Researcher: The target is a Cds6 C-terminal domain-containing protein from Variovorax, possibly a single domain of it: METAVRAWAAAWSARDVDRYLAAYAPDFTPARGKDRKRWEADRRARIASKSKISVTIDDLVISVSGQTASARFKQIYRADRLNHTDRKTLELQRVGNQWLIRKESVGA

The starting design is a 74-residue minibinder: GEEFEEELLRKLAAIEKILEAAEEAEKKGDDSELKKLFKKYPEVREEVEEFLKEQGKKTYSFKDVRYALIQLLQ

Computed backbone of the complex, before any changes:
Amino acid sequence: METAVRAWAAAWSARDVDRYLAAYAPDFTPARGKDRKRWEADRRARIASKSKISVTIDDLVISVSGQTASARFKQIYRADRLNHTDRKTLELQRVGNQWLIRKESVGA
Amino acid sequence: GEEFEEELLRKLAAIEKILEAAEEAEKKGDDSELKKLFKKYPEVREEVEEFLKEQGKKTYSFKDVRYALIQLLQ
């Protein structure tokens, strides 16, 4: 489960959009009512718009309950001139032999 | 497609300009350029407001607006 969270951050840092998107569950519901296809296109454009990305995970706390898990951490995001630290929560669901992101939130 | 990607990149460029205006408003207290750009790009203003609403904000400072724009650029 920790491996899934770190692989997600590594894929983002590598600007490997296919691996990044593969970390999300098929039924992941993007915030603000976006459909999955539009959300994926937005993510591709945002990641492609940066020449370098660095995503560091600090203070990772994981809670597992049956087929669900919660990961809370400090995200240190650097991309081009952006440098921003925030708290992030990922809610993950076991799907087969994988832990995939079903919900992503910031600020708590 | 290519047309879809270009529109998304134009939106990100608009968000960058609005972020600069929000930084100026925060620094100097003059939000005239920020207001102008939000009128020009109402879809970005709406996304900022929705994000801040999700964060529990009923009113927002220039610092809140800057924070939301940074999130929209990631």
């Amino acid at each position: 489960m920790e491996t899934a969270v770190r692989a997600w951050a590594a894929a983002w840092s590598a600007r490997d959009v296919d691996r990044y998107l593969a970390a999300y569950a098929p039924d992941f519901t993007p915030a603000r009512g976006k459909d999955r296809k539009r959300w994926e296109a937005d993510r591709r454009a945002r990641i492609a718009s940066k020449s370098k990305i660095s995503v560091t995970i600090d203070d990772l706390v994981i809670s597992v309950s049956g087929q669900t898990a919660s990961a809370r951490f400090k995200q240190i995001y650097r991309a081009d001139r952006l440098n921003h630290t925030d708290r992030k929560t990922l809610e993950l669901q076991r799907v087969g032999n994988q832990w995939l992101i079903r919900k992503e939130s910031v600020g708590a | 497609g290519e047309e879809f990607e270009e529109e998304l990149l134009r939106k990100l460029a608009a968000i960058e300009k609005i972020l600069e205006a929000a930084e100026e408003a925060e620094k100097k207290g003059d939000d005239s350029e920020l207001k102008k750009l939000f009128k020009k790009y109402p879809e970005v203003r709406e996304e900022v407001e929705e994000f801040l609403k999700e964060q529990g904000k009923k009113t927002y400072s220039f610092k809140d607006v800057r924070y939301a724009l940074i999130q929209l650029l990631q």

Where do they meet?

Modeller: The binder's first helix lies against a helical stretch of the target around A41, A45 and R46. Its third helix reaches target R32 and V106. Its fourth helix and tail cover the target's strand residues Y77, L82, H84 and D86, and form backbone hydrogen bonds with target R43, R46 and K50. These structures are computed, and every binding outcome is a prediction drawn from them, with nothing measured.

Researcher: What does E to Q at position 20 do?

Modeller: Predicted binding is unchanged. Binder E20, in the first helix, only grazes target R81, and the neutral glutamine has no lasting contact. The charge seems to contribute little, and the starting design remains the baseline.

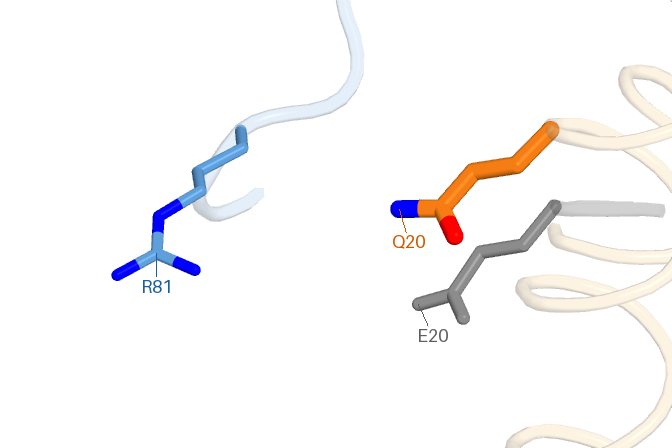
E to Q at position 20 is shown near target R81, with the old side chain gray, the new one orange and target residues blue. Here and below, any dashes link polar atoms that lie close in one sampled model; the discussion ignores those that don't recur across predictions.

Researcher: And E to I at position 23?

Modeller: It is predicted to be harmless, but brings no gain and is not kept. Binder E23 forms a salt bridge with target R81, which isoleucine cannot replace. That bridge appears dispensable, although small contact changes elsewhere may compensate.

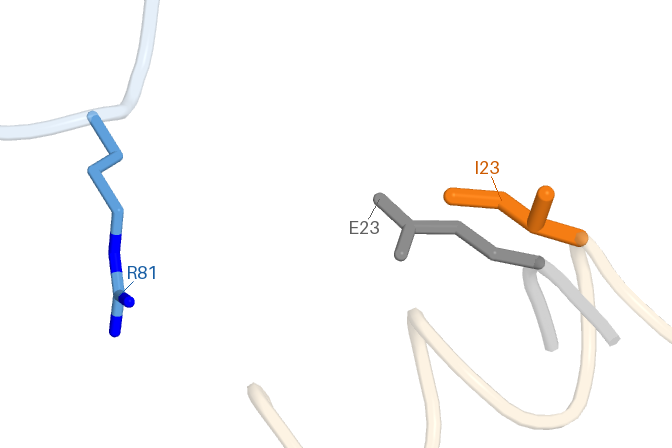
E to I at position 23 is shown with target R81.

Researcher: How does L to S at position 12 fare?

Modeller: It comes out about level, so leucine stays. Binder L12 rests against target R46, whereas serine hydrogen-bonds to it. Arginine offers both a hydrocarbon stem and a polar tip, so one interaction may substitute for the other.

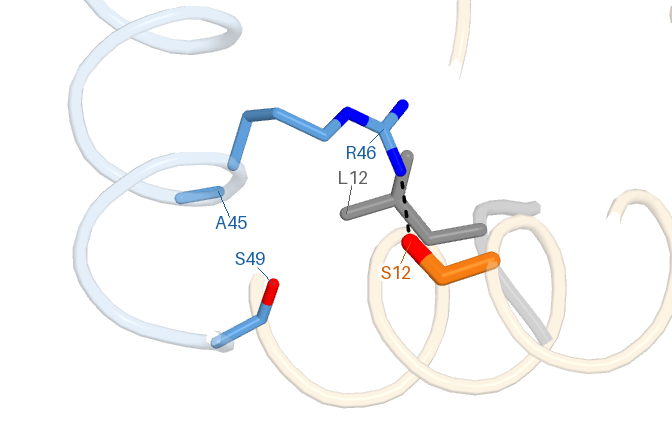
L to S at position 12 is shown with target A45, R46 and S49.

Researcher: What about L to E at position 19?

Modeller: The prediction hardly moves, and the baseline stands. The first-helix leucine brushes target R81 and L82. Glutamate could in principle pair with that arginine, but it settles into no contact. A nearby opposite charge does not guarantee a salt bridge.

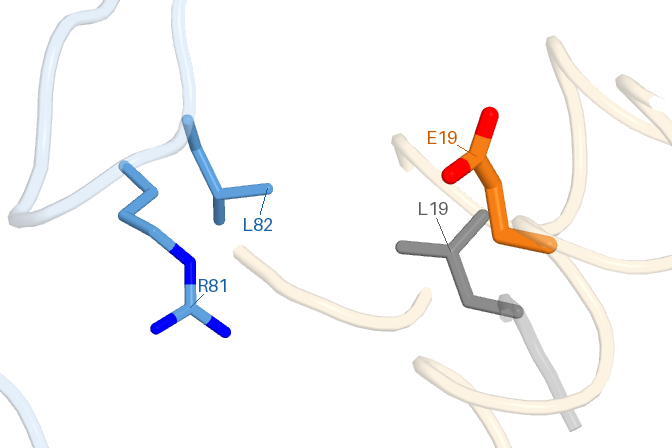
L to E at position 19 is shown with target R81 and L82.

Researcher: What happens with L to H at position 9?

Modeller: This variant is predicted to bind about as well, and is not adopted. The more polar histidine loses leucine's contact with target A45, and binder L8 comes away from target A41 and D42. The contacts don't explain why those losses cost so little.

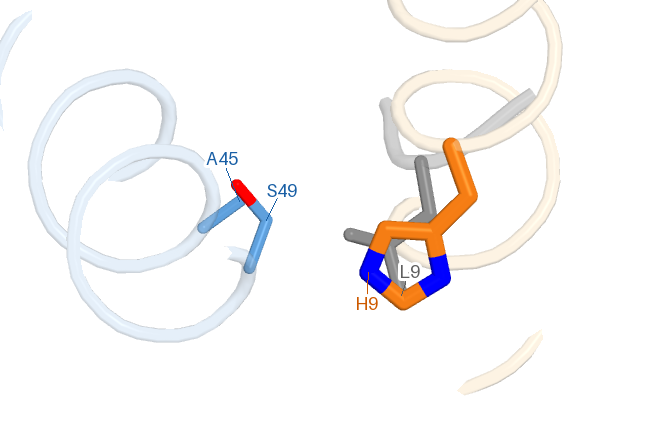
L to H at position 9 is shown with target A45 and S49.

Researcher: And L to I at position 73, at the end of the fourth helix?

Modeller: It is predicted to bind better and becomes the baseline. Both residues touch target L82 and make a backbone hydrogen bond to target K50. Nearby, binder Q71 gains a backbone bond to target R46 and loses its bond to target H84, while binder Q74 loses its bond to target Q75. Isoleucine branches closer to the backbone and may seat the helix end differently, though that is only an inference.

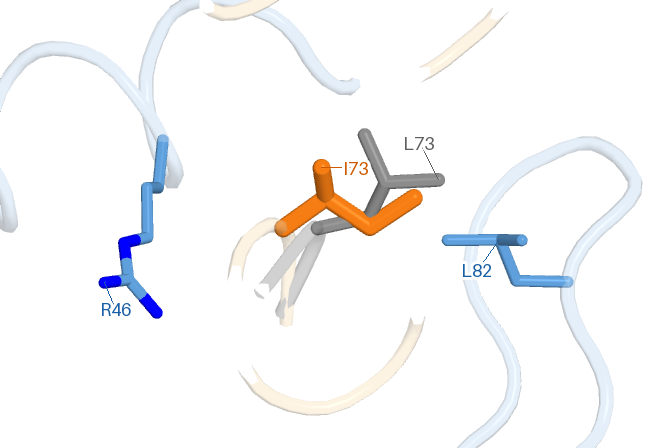
L to I at position 73 is shown with target R46 and L82.

Researcher: What does L to F at position 9 do?

Modeller: Predicted binding is improved, and F9 joins I73 in the baseline. With I73 present, binder L9 has no stable contact, but phenylalanine reaches target A45 and A48. Their small side chains plausibly leave room for a broad ring against the helix. Binder E50 also gains a salt bridge with target R32.

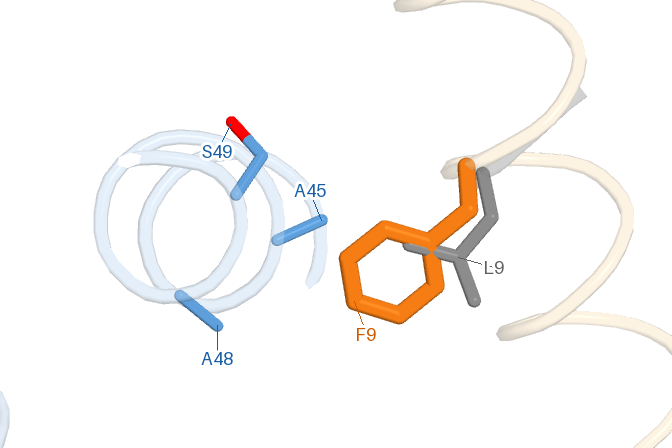
L to F at position 9 is shown with target A45, A48 and S49.

Researcher: How about L to Y at position 19 together with L to D at position 72?

Modeller: The pair is predicted to bind far worse and is dropped. Tyrosine loses the faint contacts with target R81 and L82. Aspartate keeps the backbone bond to target R46 and adds a salt bridge with target R32, but the binder shifts, making new contacts around its fourth helix while its F9 leaves target A45 and A48. That displacement may outweigh the gains, and neither edit can be blamed alone.

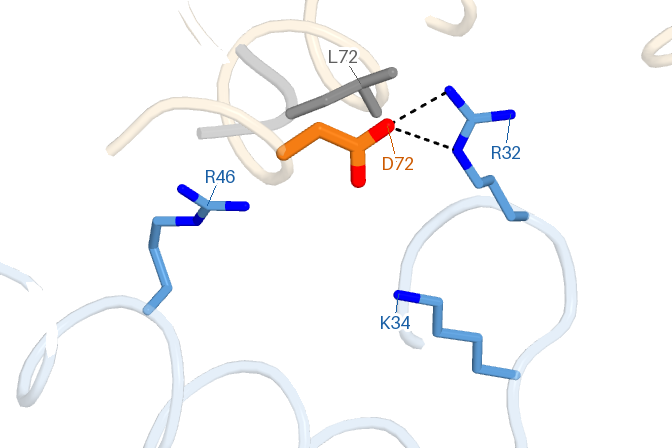
L to D at position 72 is shown with target R32, K34 and R46.

Researcher: And I to L at position 15?

Modeller: Predicted binding is sharply reduced, so isoleucine stays. Binder I15 has no persistent target contact, and leucine only skims target R46. Elsewhere, binder K11 gains a salt bridge with target D42, but binder F9 loses its packing and binder Q71 its backbone bond to target R46. Side-chain shape here may help position the first helix.

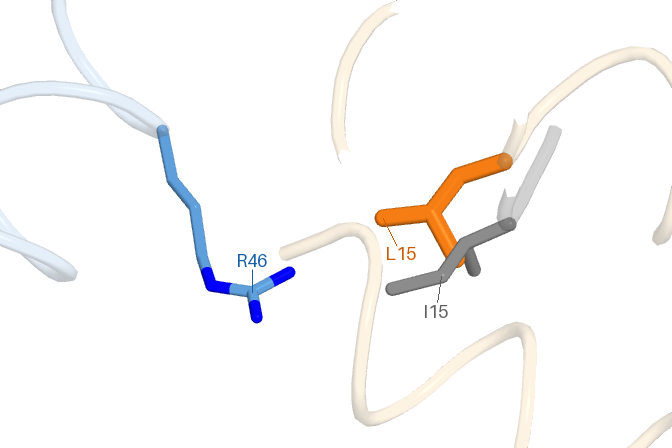
I to L at position 15 is shown with target R46.

Researcher: What comes of Q to M at position 71?

Modeller: It is neutral in the prediction and is not carried forward. Methionine gives up glutamine's hydrogen bond to target D86 and contact with target V106, leaning on target H84 instead. The backbone bond to target R46 survives, and may matter more than those side-chain contacts.

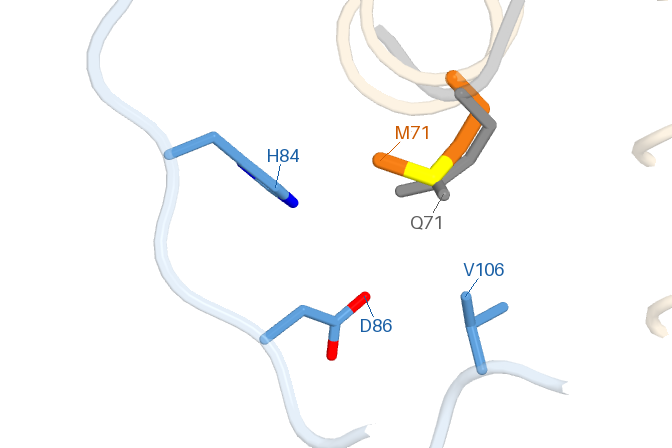
Q to M at position 71 is shown with target H84, D86 and V106.

Researcher: What about I to A at position 73?

Modeller: It comes out far behind in the prediction and is discarded. Alanine retains the backbone bond to target K50 and even touches target L82, which isoleucine does not in this baseline. However, binder Q71 loses its backbone bond to target R46, and binder E50 its salt bridge with target R32. A larger side chain may support the surrounding interface, although the local contacts don't show how.

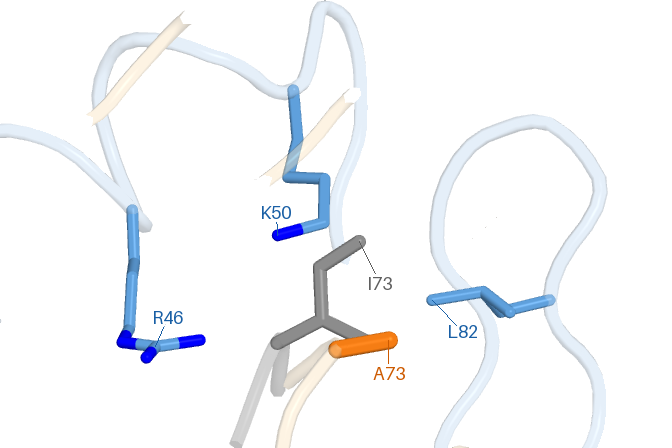
I to A at position 73 is shown with target R46, K50 and L82.

Researcher: How do Y to F at position 67 and I to P at position 70 fare together?

Modeller: They are predicted to be very harmful, and the baseline holds. Binder Y67 lies against target H84 and D86 and hydrogen-bonds to the latter. Phenylalanine, lacking the hydroxyl, contacts target V106 instead. Proline still touches target H84, as isoleucine does, but tends to disrupt helices, and the first helix's packing also changes. Either edit or both could be responsible.

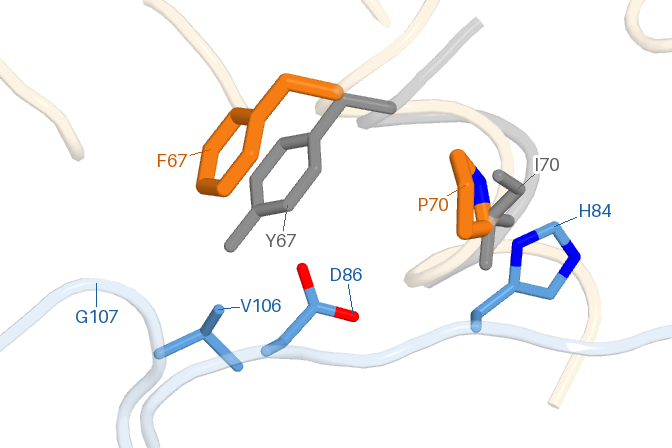
Y to F at position 67 and I to P at position 70 are shown with target H84, D86, V106 and G107.

Researcher: And E to Y at both positions 50 and 54, in the third helix?

Modeller: Predicted binding is essentially unchanged, so neither is kept. Binder Y50 lies against target R32 without glutamate's salt bridge, and position 54 loses its glancing contact with that arginine. Negative charge seems optional here.

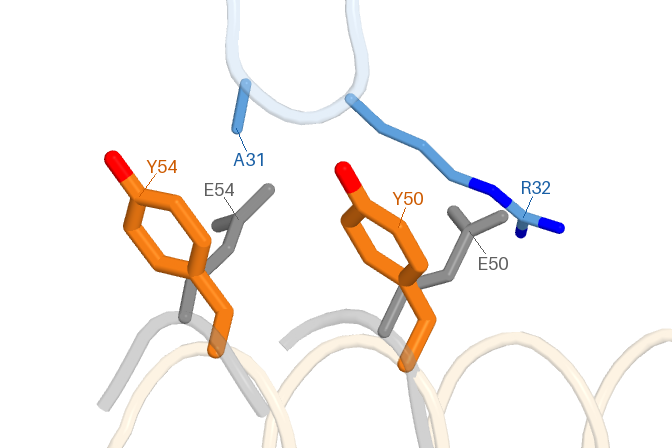
E to Y at positions 50 and 54 is shown with target A31 and R32.

Researcher: What does L to A at position 72 do?

Modeller: It is predicted to be harmless, with no advantage, so leucine remains. Both residues hydrogen-bond to target R46 through the backbone, which probably explains why most of the side chain can go.

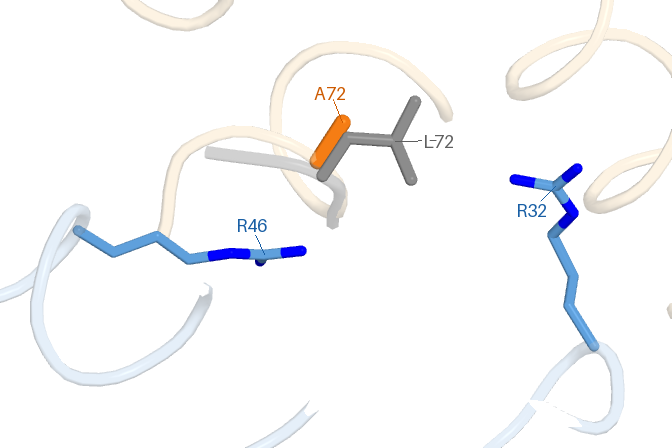
L to A at position 72 is shown with target R32 and R46.

Researcher: What about I to L at position 73, restoring the original residue?

Modeller: It is about even in the prediction, and I73 stays. Leucine keeps the backbone bond to target K50 and touches target L82, while binder Q74 regains its bond to target Q75. Isoleucine's earlier advantage does not reappear with binder F9 present, so it may depend on the surrounding sequence.

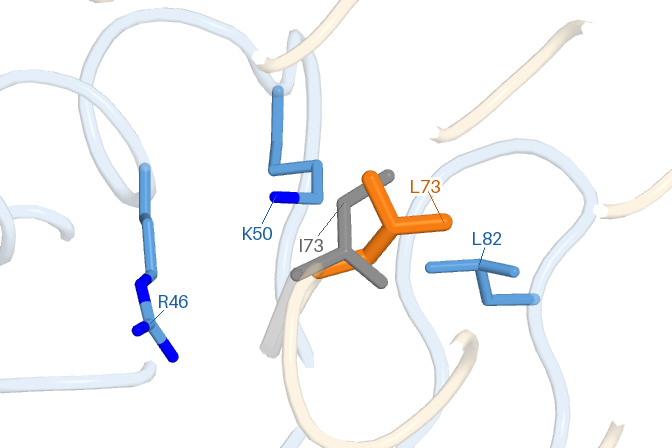
I to L at position 73 is shown with target R46, K50 and L82.

Researcher: And I to V at position 73?

Modeller: Predicted binding holds steady, and so does the baseline. Valine preserves the backbone bond to target K50 and contacts target L82. Binder E50 loses its salt bridge with target R32, so that loss alone is unlikely to explain the alanine result. Valine apparently supplies enough bulk.

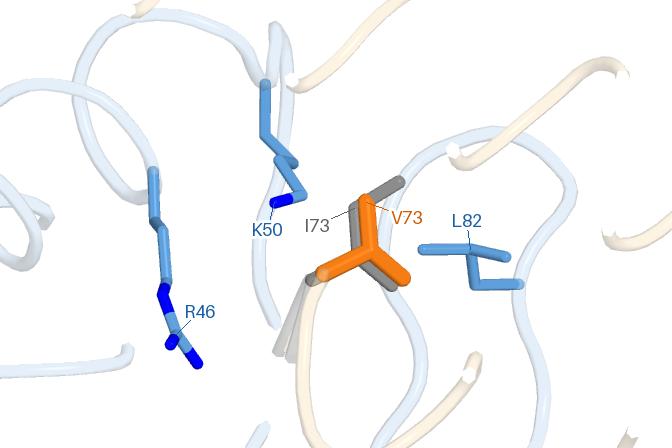
I to V at position 73 is shown with target R46, K50 and L82.

Researcher: How does E to D at position 50 fare?

Modeller: The prediction is much the same, and glutamate stays. The shorter aspartate hardly reaches target R32, losing both the packing and the salt bridge. This again suggests the pairing contributes little.

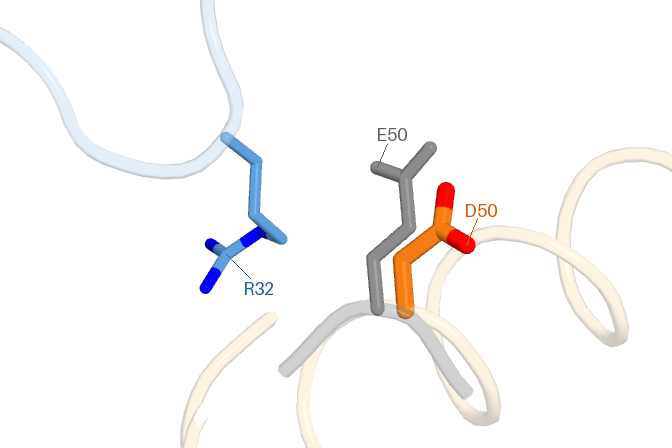
E to D at position 50 is shown with target R32.

Researcher: What happens with K to A at position 63 plus Q to N at position 71?

Modeller: This variant comes out ahead in the prediction, and both fourth-helix edits enter the baseline. Neither lysine nor alanine at 63 holds a target contact. Asparagine keeps the backbone bond to target R46 but gives up glutamine's contacts with target D86 and V106. Binder Q74 gains a backbone bond to target R46, while binder E50 leaves target R32. The shorter amide may let the tail settle, or removing a lysine may suit this positively charged site, but their effects cannot be separated.

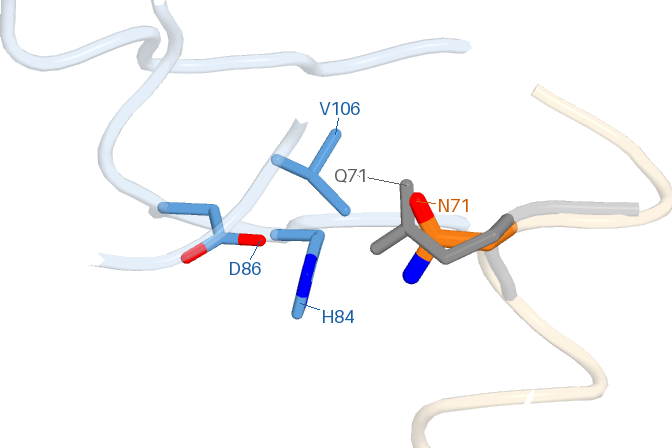
Q to N at position 71 is shown with target H84, D86 and V106.

Researcher: And F to Y at position 62?

Modeller: Predicted binding is unchanged, and the edit is not kept. Neither ring at this fourth-helix position engages the target, so the added hydroxyl seems to have no partner there.

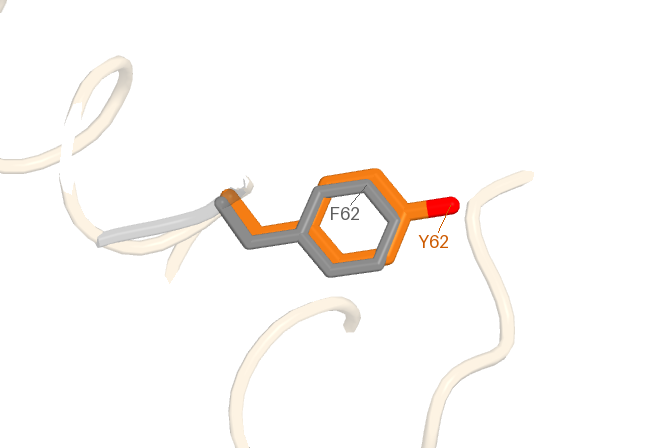
F to Y at position 62 is shown, with no target residue close enough to draw.

Researcher: Which design is best overall?

Modeller: It carries L to F at position 9, K to A at position 63, Q to N at position 71 and L to I at position 73. It is predicted to bind far better than the start, with a confidently modelled interface.

Its sequence is: GEEFEEELFRKLAAIEKILEAAEEAEKKGDDSELKKLFKKYPEVREEVEEFLKEQGKKTYSFADVRYALINLIQ

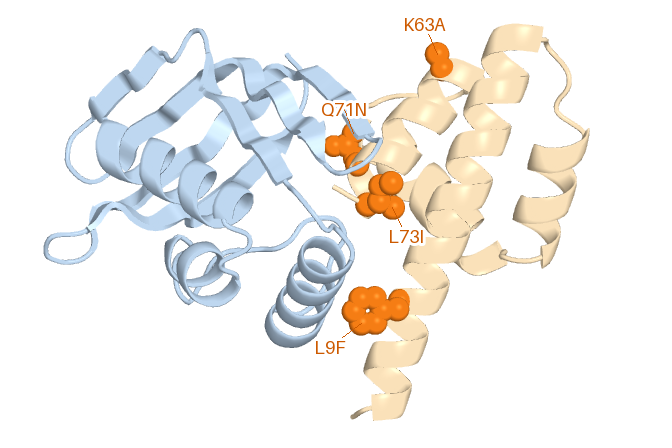
The whole final complex shows the target in pale blue and the binder in pale orange, with side chains that differ from the start as orange spheres.

Researcher: What does this target want from a binder?

Modeller: The predictions favor a hydrophobic first-helix face, with binder F4, L8 and L12 along target A41, A45 and R46, and phenylalanine at 9 covering target A45, A48 and S49. Serine is tolerated at 12.

They also favor backbone hydrogen bonds from binder positions 71 to 74 to target R43, R46 and K50. Position 73 suits isoleucine, leucine or valine beside target L82, whereas 72 can be as small as alanine. Asparagine at 71 is favored together with alanine at 63. Binder Y67 and I70 cover target H84, with the tyrosine bonding to target D86, and are best retained. The salt bridges tested at target R32 and R81 appear optional.

The predictions argue against alanine at 73 and against leucine at 15, however conservative that edit looks. They also disfavor tyrosine at 19 combined with aspartate at 72, and phenylalanine at 67 combined with proline at 70.